The starting design is an 85-residue helical minibinder that sets its first helix, the end of its fourth and the length of its fifth against a MerR family transcriptional regulator from Actinomycetes. Every structure and binding outcome here is a prediction, with no measured affinity behind it.

Target: MRIGELAARTGVSVRSLRYYEEQQLLAPVRSGSGQRHYPESAVARVRYIQELYSAGLGSKAVLEIMPCVLAGQADPALLEKLIAQRDRIADQVAELTATRDRLDMIIETTRKYTGTGEVCRNPLNTPGHPHESCFPPKEPDTAARMA

Starting binder: SNRAFFREIFLIAMRHPDALLRFLAKFGLTPEGEELARKYIEAIRNGNGDEELGELFEEFLEYLQENEPEEFFKFLDLADALEDQ

Predicted structure:
Amino acid sequence: MRIGELAARTGVSVRSLRYYEEQQLLAPVRSGSGQRHYPESAVARVRYIQELYSAGLGSKAVLEIMPCVLAGQADPALLEKLIAQRDRIADQVAELTATRDRLDMIIETTRKYTGTGEVCRNPLNTPGHPHESCFPPKEPDTAARMA
Amino acid sequence: SNRAFFREIFLIAMRHPDALLRFLAKFGLTPEGEELARKYIEAIRNGNGDEELGELFEEFLEYLQENEPEEFFKFLDLADALEDQ
């Protein structure tokens, strides 16, 4: 098949497939006319590469994993890299969770003053109002305790 | 080497500055990715030449391919879509 059909069947853009070739993760076969063609097995190969990148693995890690998949074996150094990546993702989840929790506090307070006729007095709408805000923060640093 | 591949992506980005700026305005999840995007935006504001912009852009793509692969491929998909217009 040509690169356009491979892109359509895998959901991977032509430009991303060209990047896989640049990384030597994907290799076309030349026809007798010199045109680039891909065997049927290229569909599964592209989907596997796509899954590795979707797990947040960089190109160096993907290049190391592909030979291990073919051999059915892996070394401890590769395992350590994968665990480090998993730990990086865990940190990102903790940060996003803290952000979500802060927004939930703002939503909860906003709901309290929506459509009730109640007015939240604060320094921004009532000059001289005490330091308290109608959107006071709850206990901070929940993400730090969850890490 | 990725240099020729990244140079092609840079030339597409230069033809579509609004799309590039919207993409760069999104934070990576790391301070390093955000700093590289900031350096590129600042170089544009300072009127730096295409060679300097290209080098910063290639450094940004090298960072993404290793540390933010989902964002890297989102950018490649954007470039592919922009070229088809």
């Amino acid at each position: 098949m040509r690169i356009g059909e491979l892109a359509a069947r895998t959901g991977v853009s032509v430009r991303s497939l060209r990047y896989y070739e640049e990384q030597q993760l994907l290799a076309p076969v030349r026809s007798g006319s010199g045109q680039r063609h891909y065997p049927e097995s290229a569909v599964a190969r592209v989907r596997y590469i796509q899954e590795l990148y979707s797990a947040g693995l960089g190109s160096k890690a993907v290049l190391e994993i592909m030979p291990c998949v073919l051999a059915g074996q892996a070394d401890p150094a590769l395992l350590e890299k994968l665990i480090a990546q998993r730990d990086r993702i865990a940190d990102q989840v903790a940060e996003l969770t803290a952000t979500r929790d802060r927004l939930d506090m703002i939503i909860e307070t906003t709901r309290k003053y929506t459509g009730t006729g109640e007015v939240c007095r604060n320094p921004l709408n009532t000059p001289g109002h005490p330091h308290e805000s109608c959107f006071p923060p709850k206990e901070p640093d929940t993400a730090a305790r969850m890490a | 080497s990725n240099r020729a591949f990244f140079r092609e992506i840079f030339l597409i980005a230069m033809r579509h500055p609004d799309a590039l700026l919207r993409f760069l305005a999104k934070f990576g999840l790391t301070p390093e990715g955000e700093e590289l995007a900031r350096k590129y935006i600042e170089a544009i504001r300072n009127g730096n030449g295409d060679e300097e912009l290209g080098e910063l852009f290639e450094e940004f793509l090298e960072y993404l391919q290793e540390n933010e692969p989902e964002e890297f491929f989102k950018f490649l998909d954007l470039a592919d879509a922009l070229e088809d217009q």

The binder's Phe5, Phe72, Phe73 and Leu76 gather around the target's Tyr19, while its Glu8, Ile9, Asp80 and Glu83 surround the target's Arg15. Binder Asp77 hydrogen-bonds to target Ser13 and Ser16. Further along, binder Gln65, Glu66 and Pro69 follow the target from Gly56 to Lys60.

The first mutant, E8A with E66Q, is predicted to be a weaker binder than the starting design, which remains the running best. In helix 1, alanine gives up Glu8's salt bridges to the target's Arg15 and Arg18. In helix 4, Glu66 hydrogen-bonds to the backbone of target Lys60, whereas glutamine only grazes that region. Binder Gln65 and Pro69 gain contacts, but apparently too little to offset removing two acids from beside basic residues.

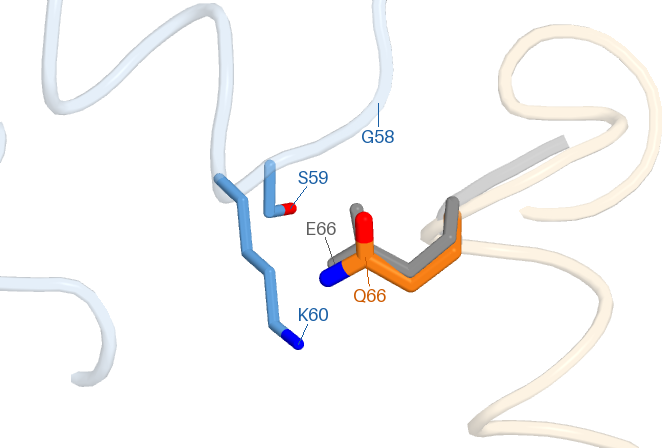
E66Q beside Gly58, Ser59 and Lys60, with the old side chain gray, the new one orange and target residues blue. Dashes in these pictures mark polar contacts in a single prediction; the text follows the consensus of the predictions, so the two can differ.

The G28V mutant's affinity is estimated to be close to that of the running best, and the swap is not kept. Neither glycine nor valine at this loop position makes lasting contact with the target. Binder Gln65 gains a hydrogen bond to target Ser59, with no evident benefit.

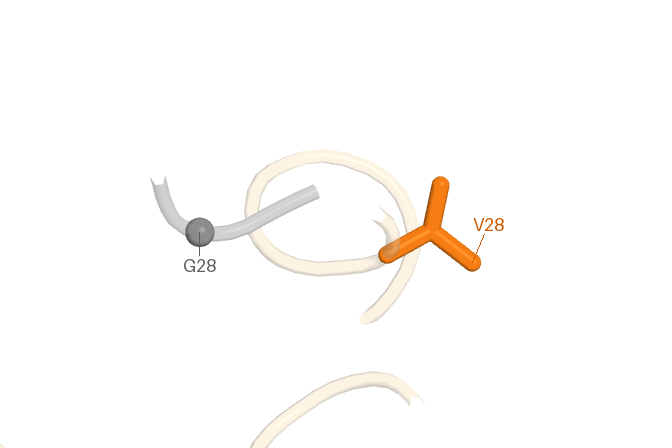
G28V, with the old binder laid onto the new pose and no target residue near enough to draw.

Next the binder is altered by F5M and D80F, and its predicted grip loosens sharply. Phe5 normally lies against the target's Arg15, Arg18 and Tyr19, and Asp80, in helix 5, against Arg15. The mutant has no reliable placement, so its new contacts are unknown. Losing a flat ring at one site or replacing an acid beside arginine at the other could each be responsible.

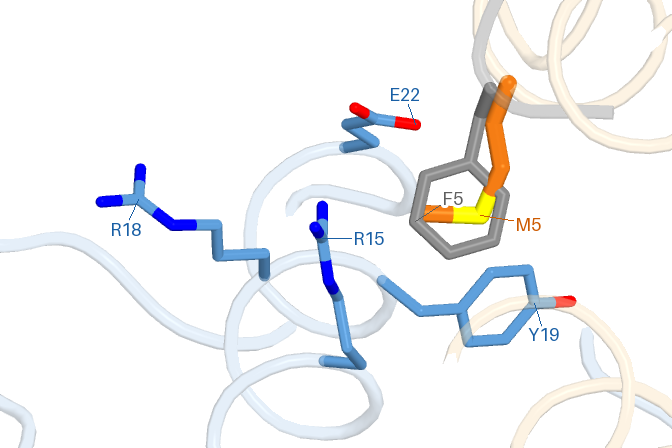
F5M with the target's Arg15, Arg18, Tyr19 and Glu22.

Mutant F73G is predicted to lower affinity greatly. From helix 5, Phe73 reaches the target's Ser16, Tyr19, Tyr20 and Tyr53, and without it the docking becomes uncertain. This single swap ties the loss to position 73. Glycine probably leaves a hole in that aromatic patch, and it may also destabilize the helix.

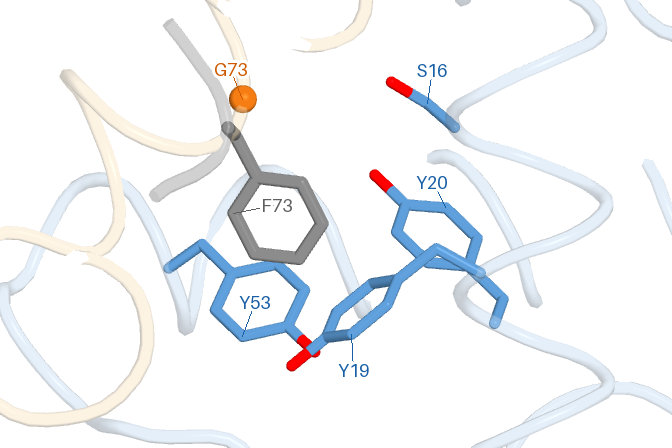
F73G with the target's Ser16, Tyr19, Tyr20 and Tyr53.

As a variant of the running best, L61M with D84N is predicted to be a stronger binder, and both swaps are carried forward. Neither position 61 in helix 4 nor position 84 in helix 5 holds the target, before or after. Binder Glu66 does add a hydrogen bond to the backbone of target Ser59. A small adjustment of helix 4 could explain that, but neither swap can be credited alone.

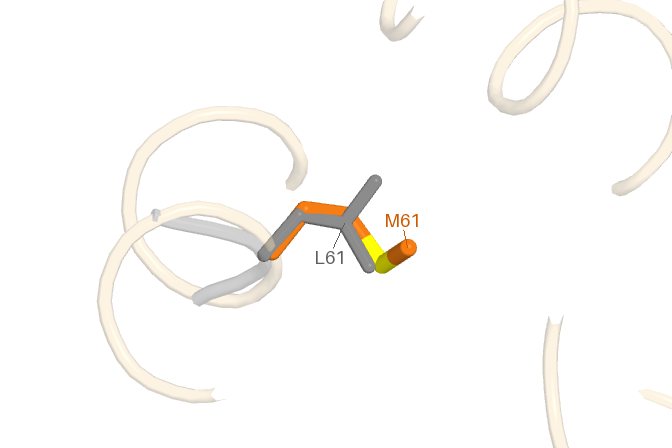
L61M, with no target residue close enough to be shown.

For F5W with A79D, affinity is estimated to be far below that of the running best, and no convincing complex forms. Phe5, now resting against the target's Arg18, Tyr19 and Glu22, becomes a larger ring that may not fit. Ala79, in helix 5, only brushes target Arg15. An aspartate there might seem a natural partner for arginine, but it would also crowd the binder's own acids, Asp80 and Glu83.

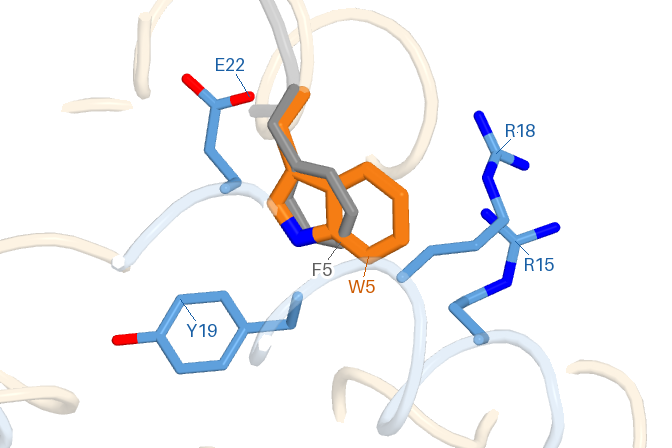
F5W among the target's Arg15, Arg18, Tyr19 and Glu22.

The binder then takes F72Y and F73Y, and its modelled hold becomes much looser, with no dependable pose. Both phenylalanines sit in helix 5 against the target's Tyr19, and Phe73 extends to Ser16, Tyr20 and Tyr53. Tyrosine adds only a hydroxyl, but a buried hydroxyl needs room and a hydrogen-bonding partner. At least one of these sites presumably cannot provide them.

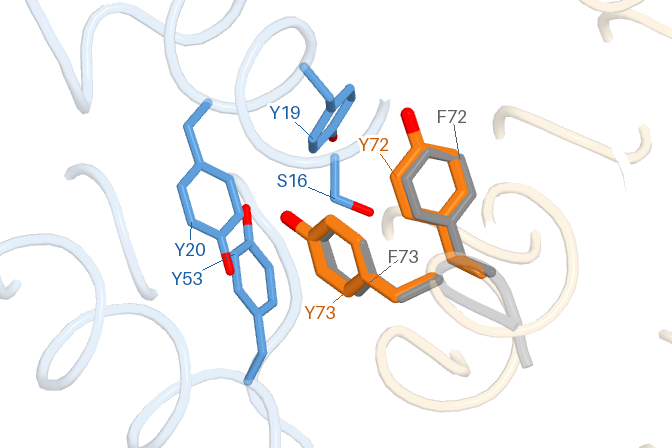
F72Y and F73Y laid onto the earlier design's pose, with the target's Ser16, Tyr19, Tyr20 and Tyr53.

Mutant E8V with E83M is scored in the prediction as strongly affinity-lowering. Glu8's salt bridge to the target's Arg15 gives way to a glancing contact from valine. Position 83, late in helix 5, only skims Arg15 as either glutamate or methionine. The broken bridge is the visible change, although both swaps remove negative charge near the arginine.

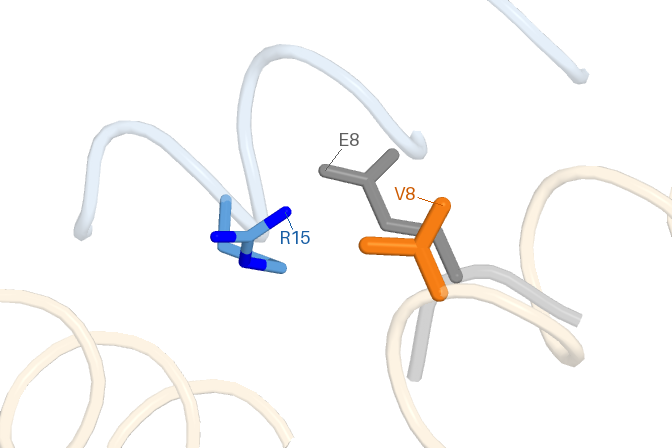
E8V beside the target's Arg15.

Combining E70Q and D77Y, both in helix 5, gives a binder predicted to be weaker than the running best. Gln70 makes a hydrogen bond to the backbone of target Ser54, which Glu70 scarcely reaches. Tyr77, however, loses Asp77's hydrogen bonds to the target's Ser13 and Ser16 and finds nothing stable in their place. A short carboxylate suits those closely spaced serines, and its loss probably outweighs the new bond.

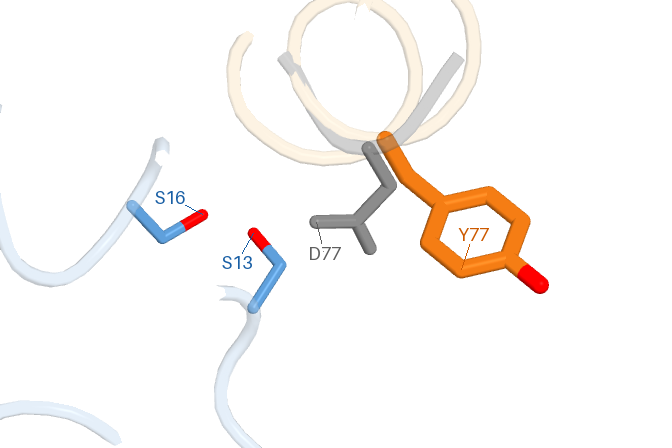
D77Y with the target's Ser13 and Ser16.

The affinity of A79E with Q85K is estimated to be much lower than that of the running best, and the binder's position becomes uncertain. Ala79 has only marginal contact with target Arg15, and the terminal Gln85 makes no sustained contact, so lost interactions do not explain this. Glutamate may be too bulky at 79, or the added lysine may be unwelcome near a basic surface.

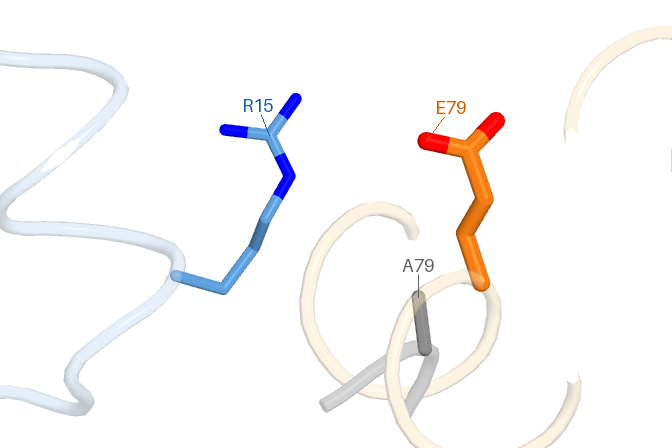
A79E next to the target's Arg15.

With F5Q and Q65R, the computed grip slackens greatly and no trustworthy pose remains. Glutamine removes the ring that meets the target's Arg18, Tyr19 and Glu22. Gln65, in helix 4, hydrogen-bonds to target Tyr19 and pairs backbone to backbone with Ser59. Arginine could keep the backbone bond in principle, but its long, charged side chain is a poor substitute for the amide. Either swap may account for the loss.

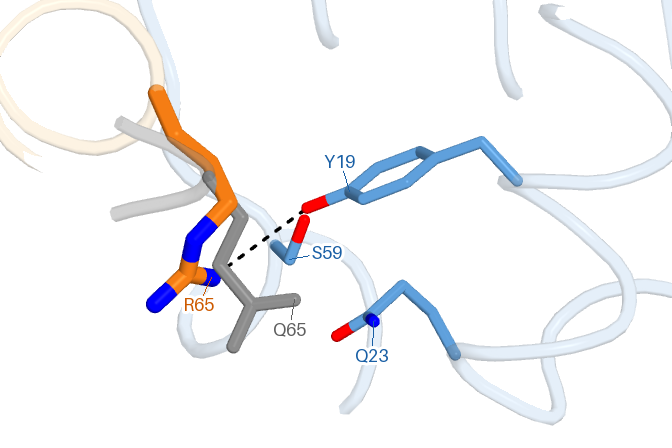
Q65R with the target's Tyr19, Gln23 and Ser59.

Mutant E8V with A79Y is predicted to cut affinity severely. Valine cannot reproduce Glu8's salt bridge to target Arg15, and tyrosine puts a large ring where Ala79 just reaches the same arginine. The earlier E8V mutant still had a defined pose and this one does not, which hints that bulk at 79 adds trouble of its own.

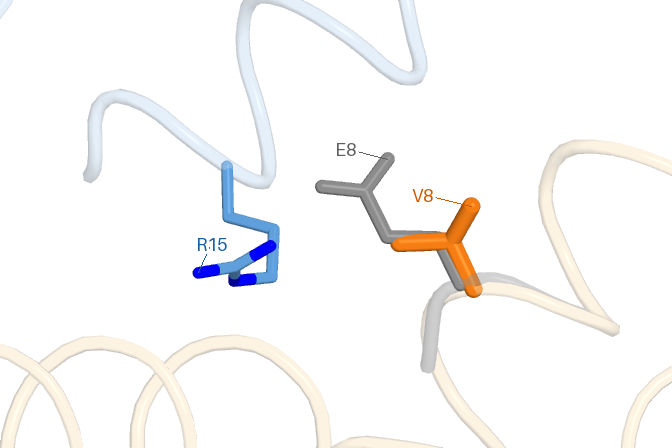
E8V and the target's Arg15.

Relative to the running best, F73M with A79N is expected to bind much more weakly. Met73 still meets the target's Tyr19 and Tyr53 but lets go of Ser16 and Tyr20, suggesting that a flexible chain covers this patch less well than a ring. Asn79 gains a hydrogen bond to target Arg15, yet that does not rescue the pair.

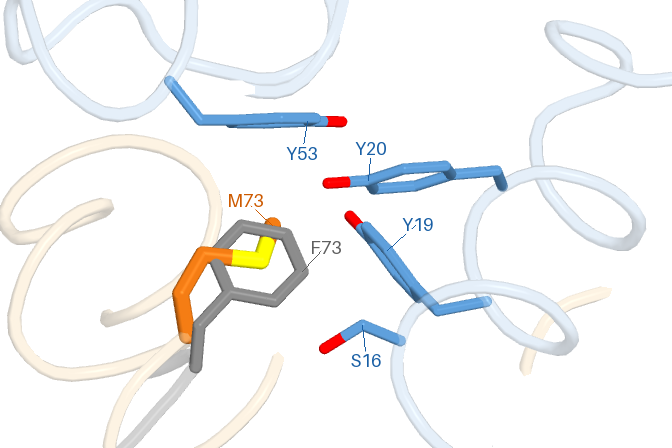
F73M with the target's Ser16, Tyr19, Tyr20 and Tyr53.

The estimated affinity of E66Q with D80E falls below that of the running best. The longer Glu80 goes beyond Asp80's contact with target Arg15, hydrogen-bonding to Ser13 and to the backbone of Val14 and Arg15. Binder Gln65 also gains a bond to target Ser59. But Gln66 forfeits Glu66's bonds to the backbone of target Ser59 and Lys60. Both mutants containing E66Q lose ground, which points to that carboxylate and leaves the value of D80E alone unsettled.

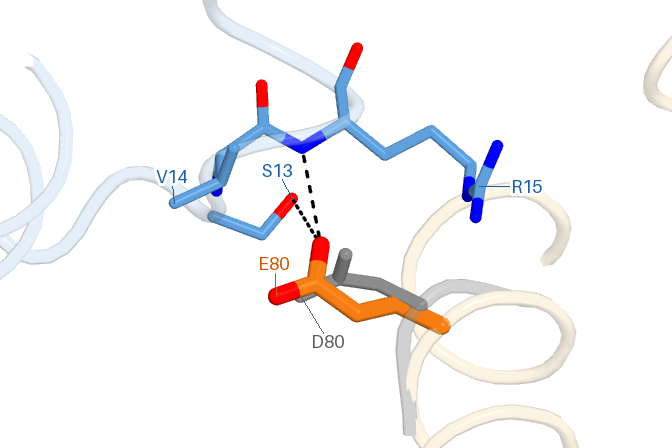
D80E with the target's Ser13, Val14 and Arg15.

The binder is altered by F5H and A79W, and its predicted hold weakens markedly. His5 keeps contact with the target's Tyr19 and Glu22 and hydrogen-bonds to the latter, but no longer reaches Arg18. The backbone of binder Ser1 loses its own bond to Glu22, and Trp79 fails to settle against the target at all. Every replacement for Phe5 or Ala79 so far accompanies a large drop, though always alongside another swap.

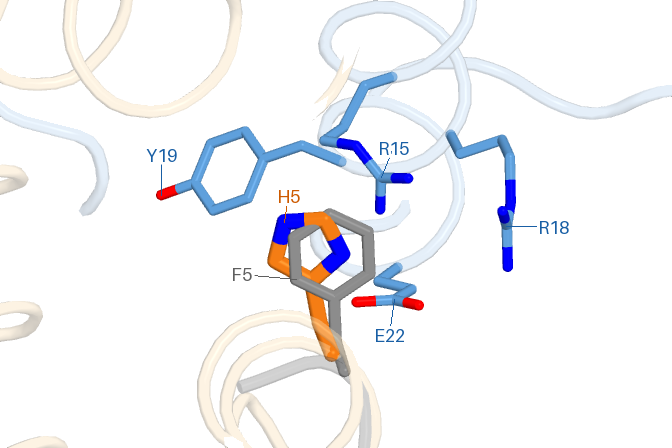
F5H with the target's Arg15, Arg18, Tyr19 and Glu22.

Mutant I9T is predicted to enhance affinity and becomes the running best. In helix 1, Ile9 simply leans on the target's Arg15, while threonine, similarly branched but bearing a hydroxyl, hydrogen-bonds to it. Binder Asp80 also gains a bond to that arginine's backbone, and Glu83 recovers the salt bridge it had in the starting design. The small polar side chain seems to help position Arg15 among its other partners.

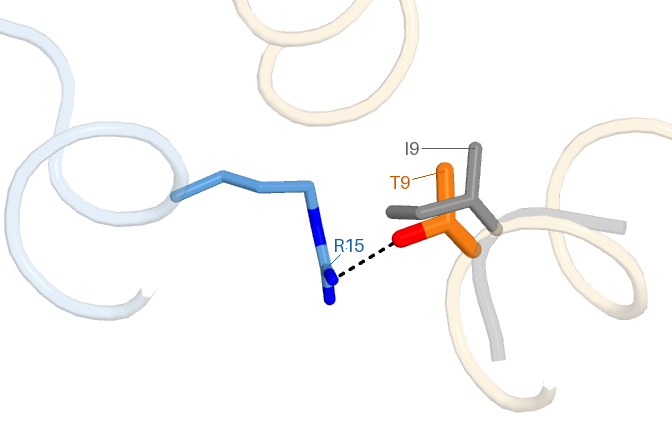
I9T beside the target's Arg15.

Against this running best, Q65V with F73R is predicted to be a far weaker binder, and it cannot be placed with any certainty. Valine lacks the amide with which Gln65 hydrogen-bonds to target Tyr19. Arginine brings a charge into the patch of target Ser16, Tyr19, Tyr20 and Tyr53 that Phe73 covers. The result fits the earlier losses at both positions without separating their contributions.

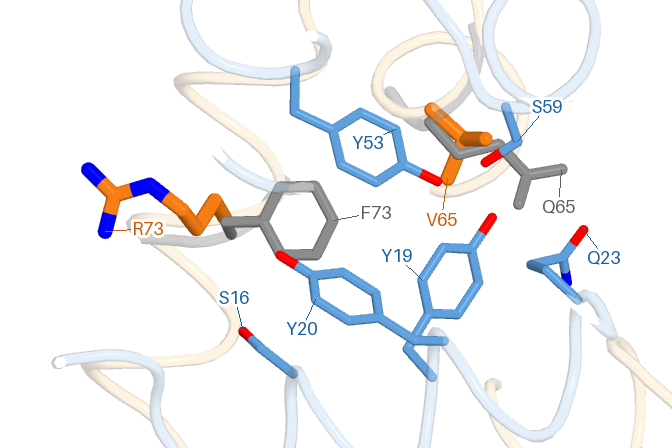
Q65V and F73R with the target's Ser16, Tyr19, Tyr20, Gln23, Tyr53 and Ser59.

For A25S with Y40F, affinity is estimated to be higher than that of the running best, and both swaps are kept. Position 25 in helix 2 and position 40 in helix 3 stay clear of the target before and after, so the contacts do not explain the gain. A change in the binder's internal packing is possible.

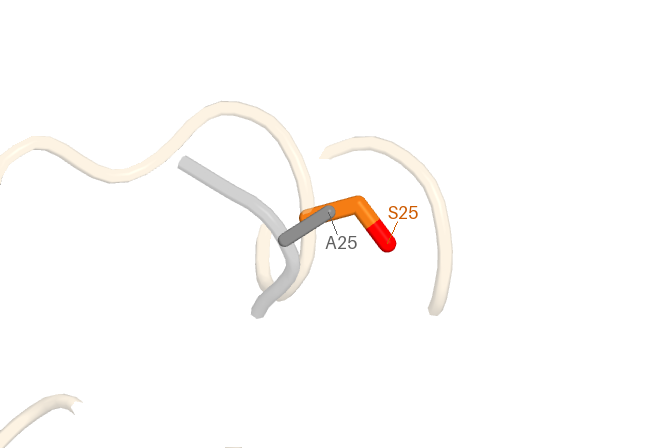
A25S, with no target residue within drawing range.

That last mutant is the best design overall. It carries I9T, A25S, Y40F, L61M and D84N, has a confidently modelled interface, and is predicted to bind far better than the starting design.

Final binder: SNRAFFRETFLIAMRHPDALLRFLSKFGLTPEGEELARKFIEAIRNGNGDEELGELFEEFMEYLQENEPEEFFKFLDLADALENQ

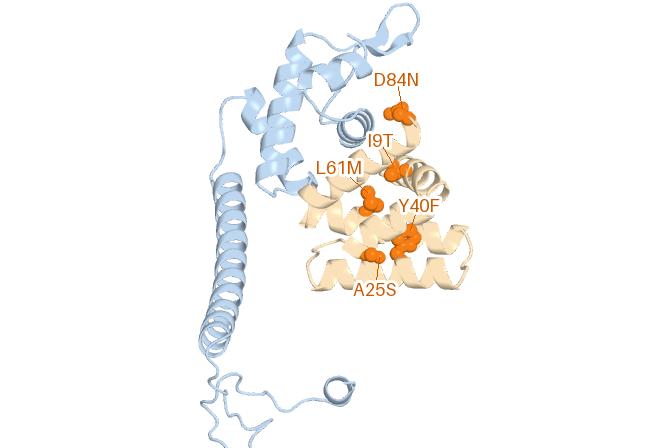
The whole final complex, with the target pale blue, the binder pale orange and side chains that differ from the start as orange spheres.

The predictions favor a binder that meets the target's Tyr19, Tyr20 and Tyr53 with nonpolar side chains and its Arg15 with acidic and polar ones. On the binder, Phe73 has the clearest support, with Phe5, Phe72 and Leu76 completing the cover around the target's Tyr19. For target Arg15, the favored partners are Glu8, a small hydroxyl-bearing Thr9, and acids at 80 and 83. Binder Asp77 suits the target's Ser13 and Ser16, Gln65 supplies an amide for Tyr19, and Glu66 offers a carboxylate to the backbone of Ser59 and Lys60.

The predictions disfavor replacing the interface phenylalanines, even with other rings, neutralizing Glu8 or Glu66, putting a bulky ring at 77, and enlarging Ala79, although most of that evidence comes from paired swaps. They also suggest that a new hydrogen bond seldom pays for an established contact lost elsewhere, and that modest swaps away from the interface are worth trying.